User: The target is the phosphotyrosine protein phosphatase I domain-containing protein from Mycobacteriales.

Target sequence: MRILFVCTGNICRSPTAERLADAHAISGLHTESAGIHAVVGHPIETTAAAVLESMGADSKNFSARRFVPAMAKDADLILTMTLEQRASVLSQAPMALRKTFTLTEAASLVESGARTVPELSAARPRIRVPAADILDPIGGDAEVFKATANAIAGSLSTLLSGLAI

Starting minibinder: SKKKYVRKWKKIWEAMVEAAKKDPELPKDFKDYVKGTLEGLEIFDDMEEDEIDEDDLEILKKHMELGEEKYPKLFKKVEKKVKHVILAQ

The predicted pose of the binder on its target:
């Protein structure tokens, strides 16, 4: 299964999600990330990288990249940090409709019993899970970065525990 | 209904894809855009009425608007070739 994580800059939230998911070491899981308005070529932001390393995940060898529709075609599941980012992905790549969710939304759908990407898609309009955006830590202190990383980690733990990979 | 809206646009964009295939001067990125629009509409058409989120339909409409803004001359060129299909809807 290939999961594409999407945020705006691809230097804080989506790299954190990519690397935390990779650290679960799940056989058959491949993780990548991109940004709607990426800081192309940039490594993981310094504070985000330090938090990520403190959680046991690797922050090295990362280069930010801009989201393009071809990435959506290649992914099996697309997980954004906000609803606005989901709308931006789908406005560029409407063929990704059945496989694009916010991270918190996908985690809630798995908690409700969905196990596969088609099941996530079928449940989404019927369950109407509350949208909870994962806030951008840029401009905050280390506690804001840590809180953001912990929110991502919690949603990933829930999602990956139930998702059929 | 949401399904009726999707089926109307699917017929139009099927004609757009066919017209774009026949024009060798159209750039690949525009042909990919037209094909991607039809692929999105096919996904909506494959859904039941209660599976279709109105916010997602608005996102599809935004996708079509962004494409017309990005490729205004190419869009108009292909649209002229399928005008009879558009008017029938």
């Amino acid at each position: 299964m290939r999961i594409l994580f999407v945020c705006t800059g691809n230097i804080c939230r989506s790299p954190t999600a990519e690397r935390l998911a990779d650290a679960h070491a799940i056989s058959g899981l491949h993780t990548e990330s991109a940004g709607i308005h990426a800081v192309v070529g940039h490594p993981i932001e310094t504070t985000a990288a330090a938090v990520l390393e403190s959680m046991g995940a690797d922050s090295k060898n990362f280069s930010a990249r801009r989201f393009v529709p071809a990435m959506a075609k290649d992914a099996d599941l697309i997980l954004t940090m906000t609803l606005e980012q989901r709308a931006s992905v789908l406005s560029q790549a409407p063929m990704a409709l059945r496989k694009t969710f916010t991270l918190t939304e996908a985690a809630s759908l798995v908690e409700s019993g969905a196990r596969t990407v088609p099941e996530l898609s079928a449940a989404r309009p019927r369950i109407r899970v509350p949208a909870a955006d994962i806030l951008d830590p840029i401009g905050g202190d280390a506690e804001v970065f840590k809180a953001t990383a912990n929110a991502i980690a919690g949603s990933l733990s829930t999602l990956l525990s139930g998702l059929a990979i | 209904s949401k399904k009726k809206y999707v089926r109307k646009w699917k017929k139009i964009w099927e004609a757009m894809v066919e017209a774009a295939k026949k024009d060798p001067e159209l750039p690949k990125d525009f042909k990919d855009y037209v094909k991607g629009t039809l692929e999105g509409l096919e996904i909506f058409d494959d859904m039941e009425e209660d599976e279709i989120d109105e916010d997602d339909l608005e996102i599809l409409k935004k996708h079509m608007e962004l494409g017309e803004e990005k490729y205004p001359k190419l869009f108009k060129k292909v649209e002229k070739k399928v005008k009879h299909v558009i008017l029938a809807q």

Reply: However plausible they look, the structures and binding effects described here are computed, not measured.

User: What does Asp56→Glu do to the binder?

Reply: Asp56, on helix 3, forms salt bridges with target Arg86 and Arg124 and rests against Leu97. The mutant is predicted to bind more weakly than the start, which remains the incumbent. Glutamate keeps the leucine contact but pairs with target Arg98 instead, suggesting that its extra length misplaces the charge.

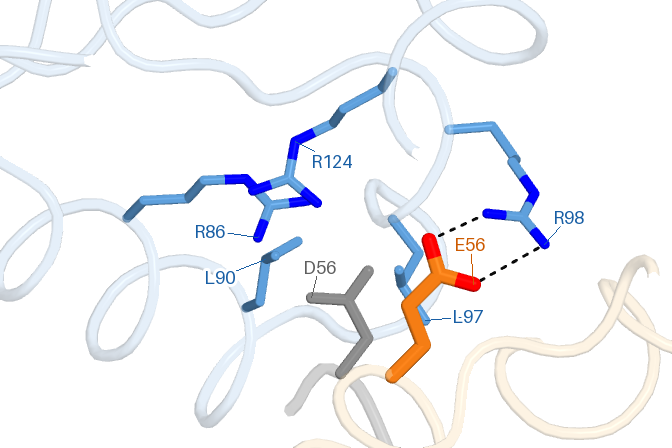
Asp56→Glu, with the old side chain gray, the new one orange, and target residues including Arg86, Arg98 and Arg124 blue. Here and below, any dashes link polar atoms that lie close in one sampled model; only those that persist from model to model count as bonds in the text.

User: And Arg7→Glu?

Reply: Arg7, on helix 1, has no lasting target contact. This mutant scores below the incumbent. Glutamate finds no partner either, while binder Ile43 and Met47 lose some packing, so the effect is probably indirect.

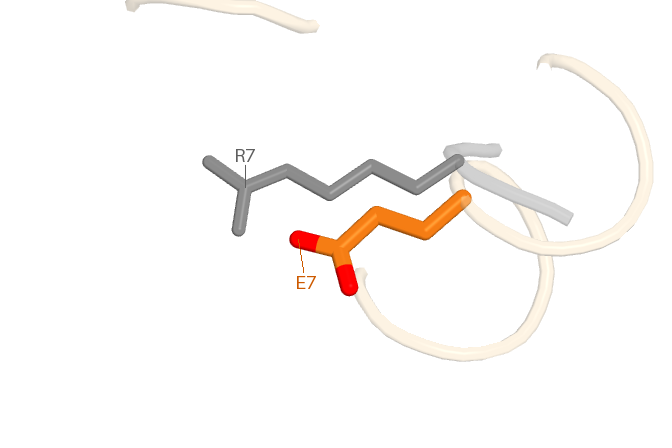
Arg7→Glu, with no target residue near enough to draw.

User: What about Ile59→Lys/His63→Thr?

Reply: On helix 3, Ile59 lies against target Ala87, Leu90 and Ser91, while His63 touches target Ser91 and Pro94 and hydrogen-bonds to that serine's backbone. The modelled interaction gets much weaker, with no reliable placement of the binder. Burying a charge or losing the histidine's contacts could each be responsible.

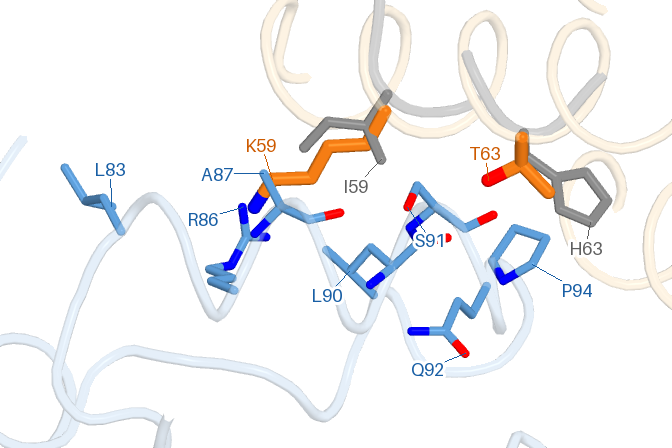
Ile59→Lys/His63→Thr overlaid on the incumbent's pose, near target Ala87, Leu90, Ser91 and Pro94.

User: How does Gly36→Asp fare?

Reply: Gly36, on helix 2, only grazes target Pro94 and Met95. The mutant is predicted to bind more tightly and becomes the incumbent. Aspartate nestles against target Met95 and takes over the salt bridge to target Lys73 from binder Glu39. It likely helps by supplying both packing and a complementary charge where there was no side chain.

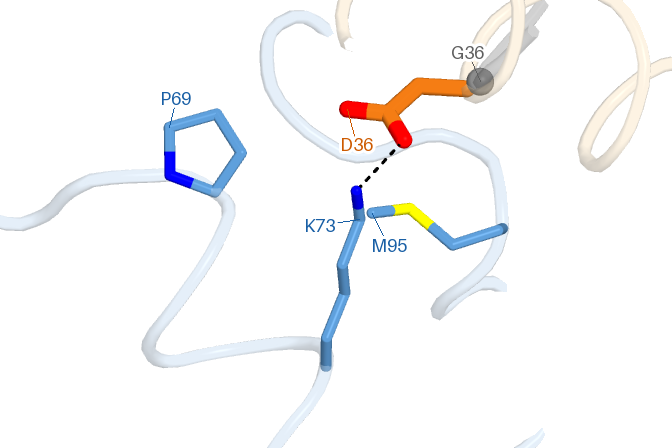
Gly36→Asp beside target Pro69, Lys73 and Met95.

User: What happens with Met64→Leu/Phe75→Leu?

Reply: These residues, on helices 3 and 4, make no regular target contact. The mutant scores about level, so the incumbent stays. Neither leucine engages the target, and contacts elsewhere shift without clear net effect.

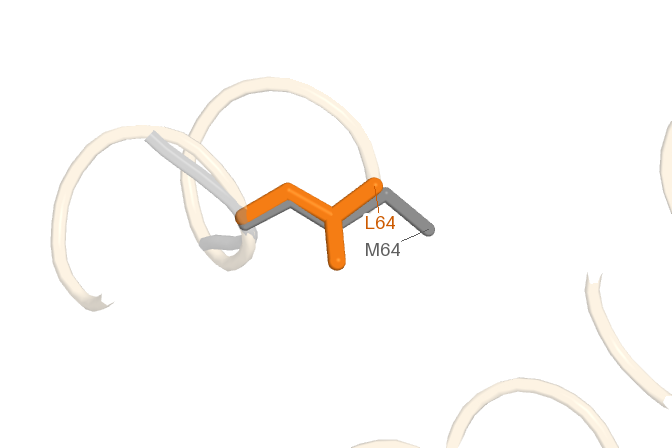
Met64→Leu, with no target residue close by.

User: And Lys35→Gln?

Reply: Lys35, on helix 2, has no consistent target partner. Predicted binding is essentially unchanged, and lysine stays. Glutamine is also unpartnered, so this charge appears to matter little.

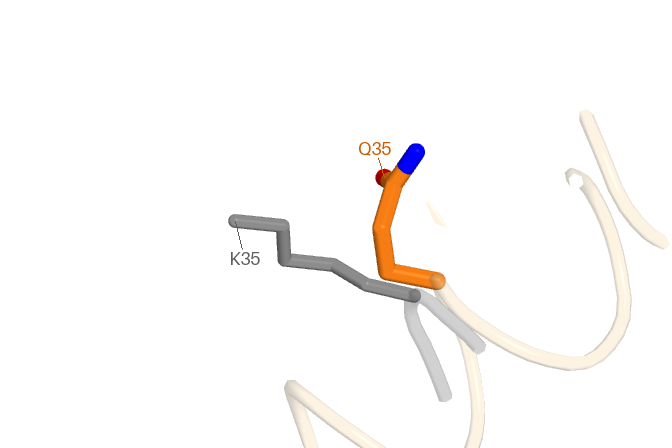
Lys35→Gln, with no target residue in drawing range.

User: What does Glu39→Phe do?

Reply: In the incumbent, Glu39 on helix 2 just brushes target Met95. The mutant scores far below it and has no dependable bound arrangement. A bulky ring may fit poorly, or an acid near target Lys73 may still help; the light contact alone doesn't explain the drop.

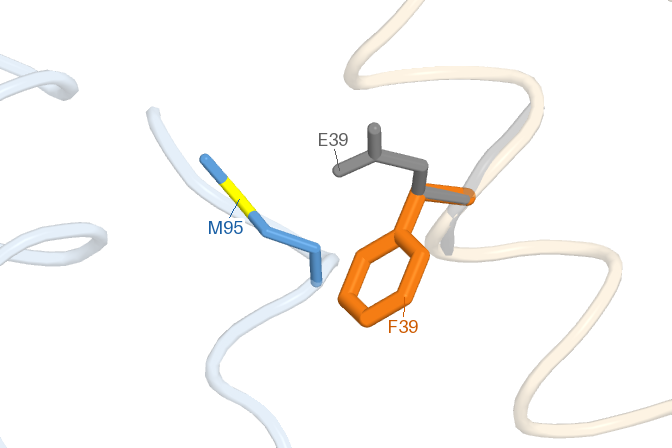
Glu39→Phe overlaid on the incumbent's pose, beside target Met95.

User: How about Asp56→Ala?

Reply: The incumbent's Asp56 pairs with target Arg86 and leans on Leu97. With alanine, the binder is predicted to bind far more weakly. The salt bridge disappears, the leucine is scarcely reached, and binder Met47 and Ile59 lose some packing. The aspartate may therefore steady the surrounding interface.

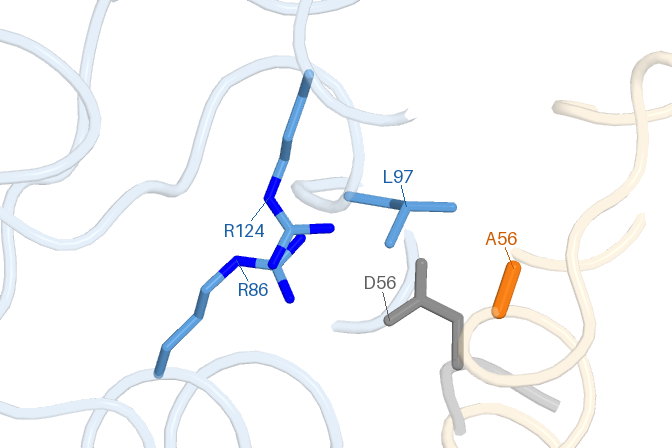
Asp56→Ala with target Arg86, Leu97 and Arg124.

User: And Leu66→Gln/Leu74→Asp?

Reply: Leu66 on helix 3 skims target Ser91, and Leu74 on helix 4 has no stable contact. The modelled interaction holds about steady, and neither change is kept. The replacements stay similarly peripheral, which probably explains the tolerance.

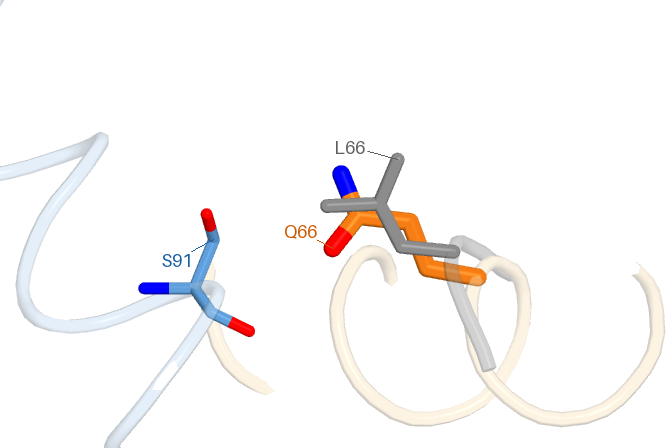
Leu66→Gln next to target Ser91.

User: What comes of Lys28→Glu/Tyr33→Phe?

Reply: Both lie on helix 2 without persistent target contacts. The mutant scores roughly the same as the incumbent, which stands. No contacts are gained or lost.

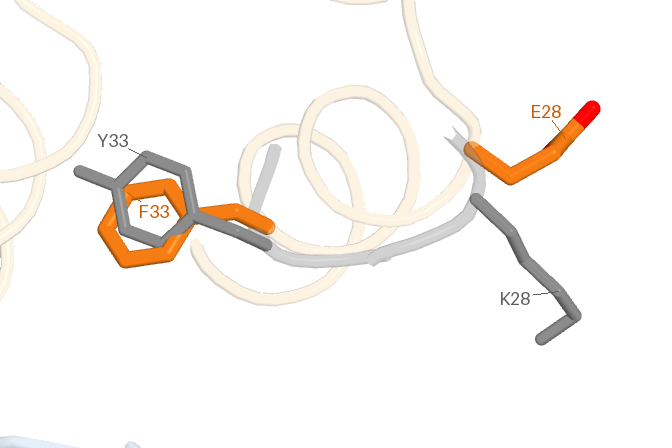
Lys28→Glu/Tyr33→Phe, with no target residue near enough to show.

User: What about Asp56→Thr?

Reply: This replaces the acid that meets target Arg86 and Leu97. The modelled interaction gets weaker. Threonine retains the leucine contact but cannot form a salt bridge. Taken with glutamate and alanine, this suggests that the site needs both aspartate's charge and its short reach.

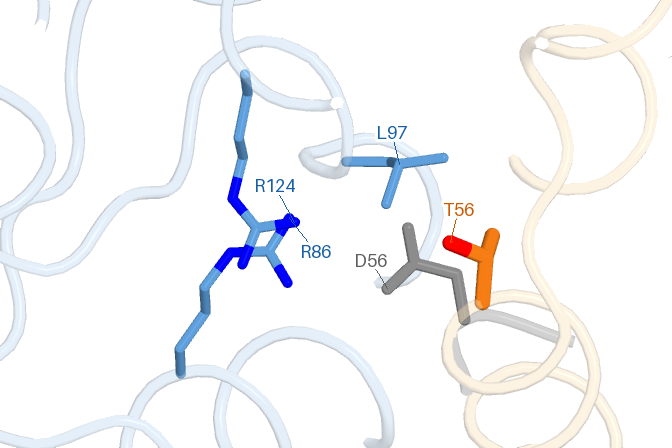
Asp56→Thr among target Arg86, Leu97 and Arg124.

User: How does Asp36→Glu/Glu39→Gln compare?

Reply: Asp36 pairs with target Lys73 and sits against Met95, which binder Glu39 lightly touches. The mutant scores far below the incumbent. Glu36 keeps the methionine contact but lacks the salt bridge, and binder Ile43 and Met47 lose some packing. The longer acid may be misaligned, though neutralizing position 39 could also contribute.

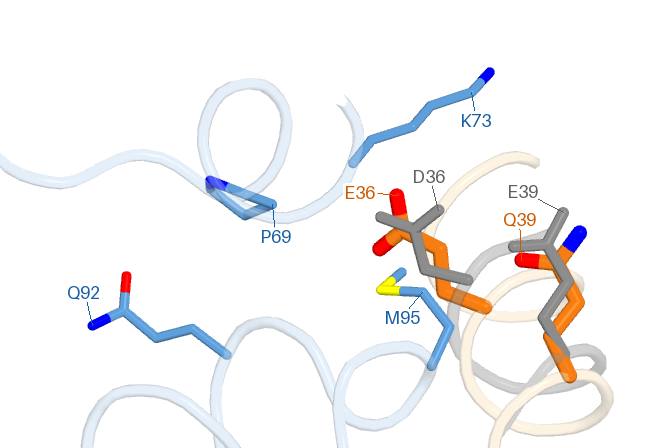
Asp36→Glu/Glu39→Gln near target Pro69, Lys73, Gln92 and Met95.

User: And Thr37→Tyr/Asp53→Gln?

Reply: Thr37 on helix 2 grazes target Pro94, and Asp53, in a loop, only just reaches target Arg124. This mutant is predicted to bind much more weakly. Tyr37 and Gln53 make marginal contact with target Pro94 and Pro125, respectively, while binder Asp56 loses its bridge to target Arg86. Added bulk or lost charge might unsettle the fit.

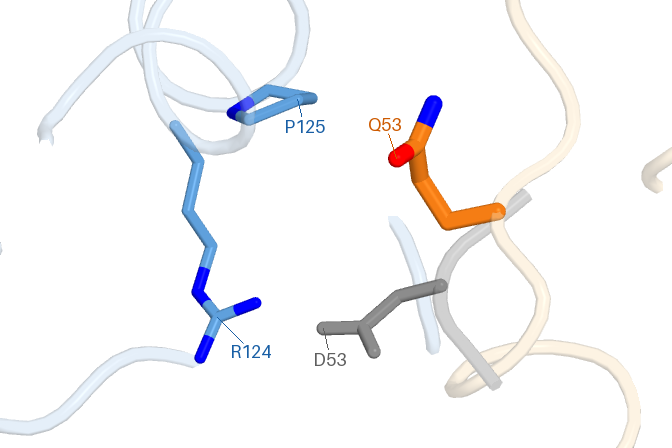
Asp53→Gln beside target Arg124 and Pro125.

User: What does Trp9→Glu/Leu60→Phe do?

Reply: Trp9 on helix 1 has no sustained target contact, while Leu60 on helix 3 rests on target Pro94. The modelled interaction gets stronger, and both changes enter the incumbent. Glu9 stays off the interface, Phe60 meets the same proline, and binder Asp46 gains a salt bridge to target Arg98. Aromatic rings often pack well on proline, a plausible reason, but neither change is tested alone.

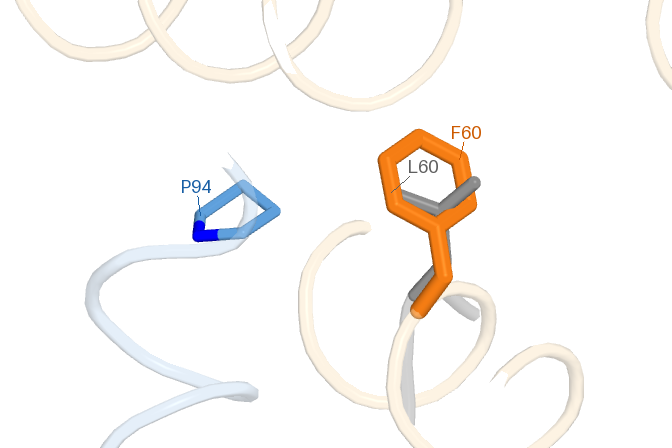
Leu60→Phe with target Pro94.

User: How about Asp36→Val/Met47→Gln?

Reply: Asp36 engages target Lys73 and Met95, and the loop residue Met47 lies against target Leu97 and Arg98. The pair scores far below the incumbent. Valine keeps the methionine contact without the salt bridge, and glutamine holds no steady contact. Either loss, or both, could account for the result.

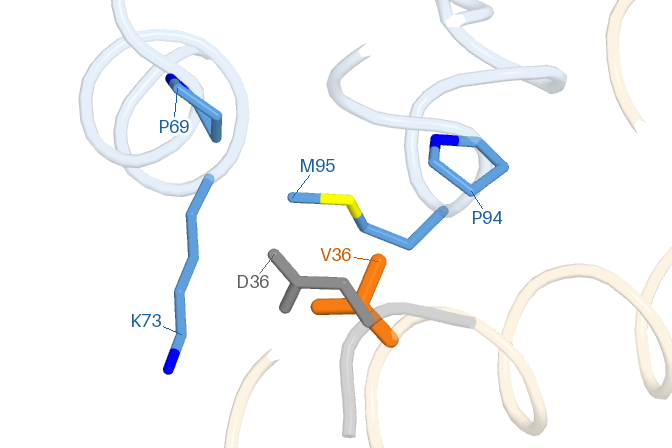
Asp36→Val near target Pro69, Lys73, Pro94 and Met95.

User: And Gly40→Phe/His63→Leu?

Reply: Gly40 on helix 2 brushes target Pro94 and Met95; His63 contacts target Ser91 and Pro94 and hydrogen-bonds to the serine's backbone. The mutant is predicted to bind far more weakly, and its position on the target is uncertain. Phenylalanine may crowd a tight spot, and leucine's side chain cannot hydrogen-bond, but their effects aren't separated.

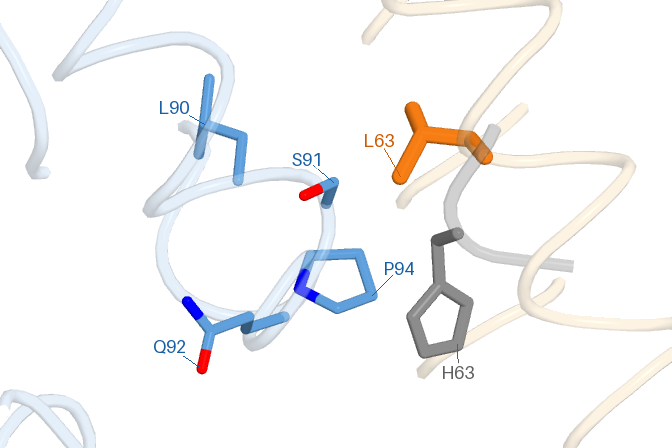
His63→Leu with target Leu90, Ser91, Gln92 and Pro94.

User: Which design comes out best overall?

Reply: The one carrying Trp9→Glu/Gly36→Asp/Leu60→Phe. It scores far above the start and has a confidently modelled interface.

Final sequence: SKKKYVRKEKKIWEAMVEAAKKDPELPKDFKDYVKDTLEGLEIFDDMEEDEIDEDDLEIFKKHMELGEEKYPKLFKKVEKKVKHVILAQ

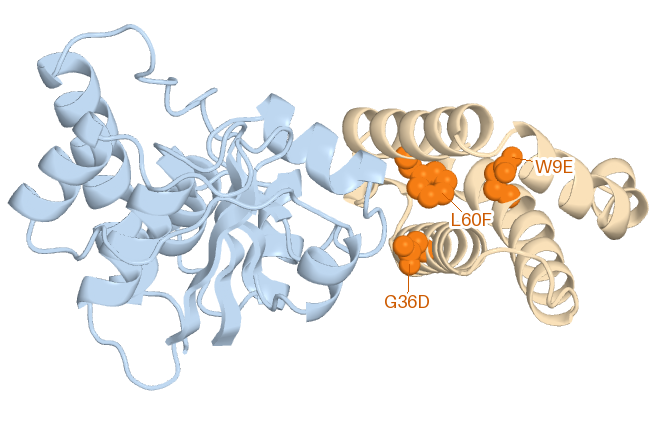
The final complex, with the target pale blue, the binder pale orange, and side chains that differ from the start as orange spheres.

User: What does this target want from a binder?

Reply: The predictions favor nonpolar packing flanked by well-placed acids. Binder Ile43, Phe44 and Met47 cover the patch formed by target Met95, Leu97 and Arg98. On helix 3, Ile59 meets target Ala87, Leu90 and Ser91, Phe60 rests on target Pro94, and His63 hydrogen-bonds to the target's Ser91 backbone.

The clearest preferences are for aspartate at binder position 36, facing target Lys73, and at 56, facing target Arg86 and Arg124. Binder Asp46 and Asp53 add bridges to target Arg98 and Arg124, respectively.

The predictions argue against lengthening or neutralizing binder Asp56, putting phenylalanine at 39, or reversing the charge at 7. More tentatively, since the evidence comes from paired changes, they disfavor replacing binder Asp36, Asp53 or His63, placing polar side chains at 47 or 59, and adding bulky rings at 37 or 40.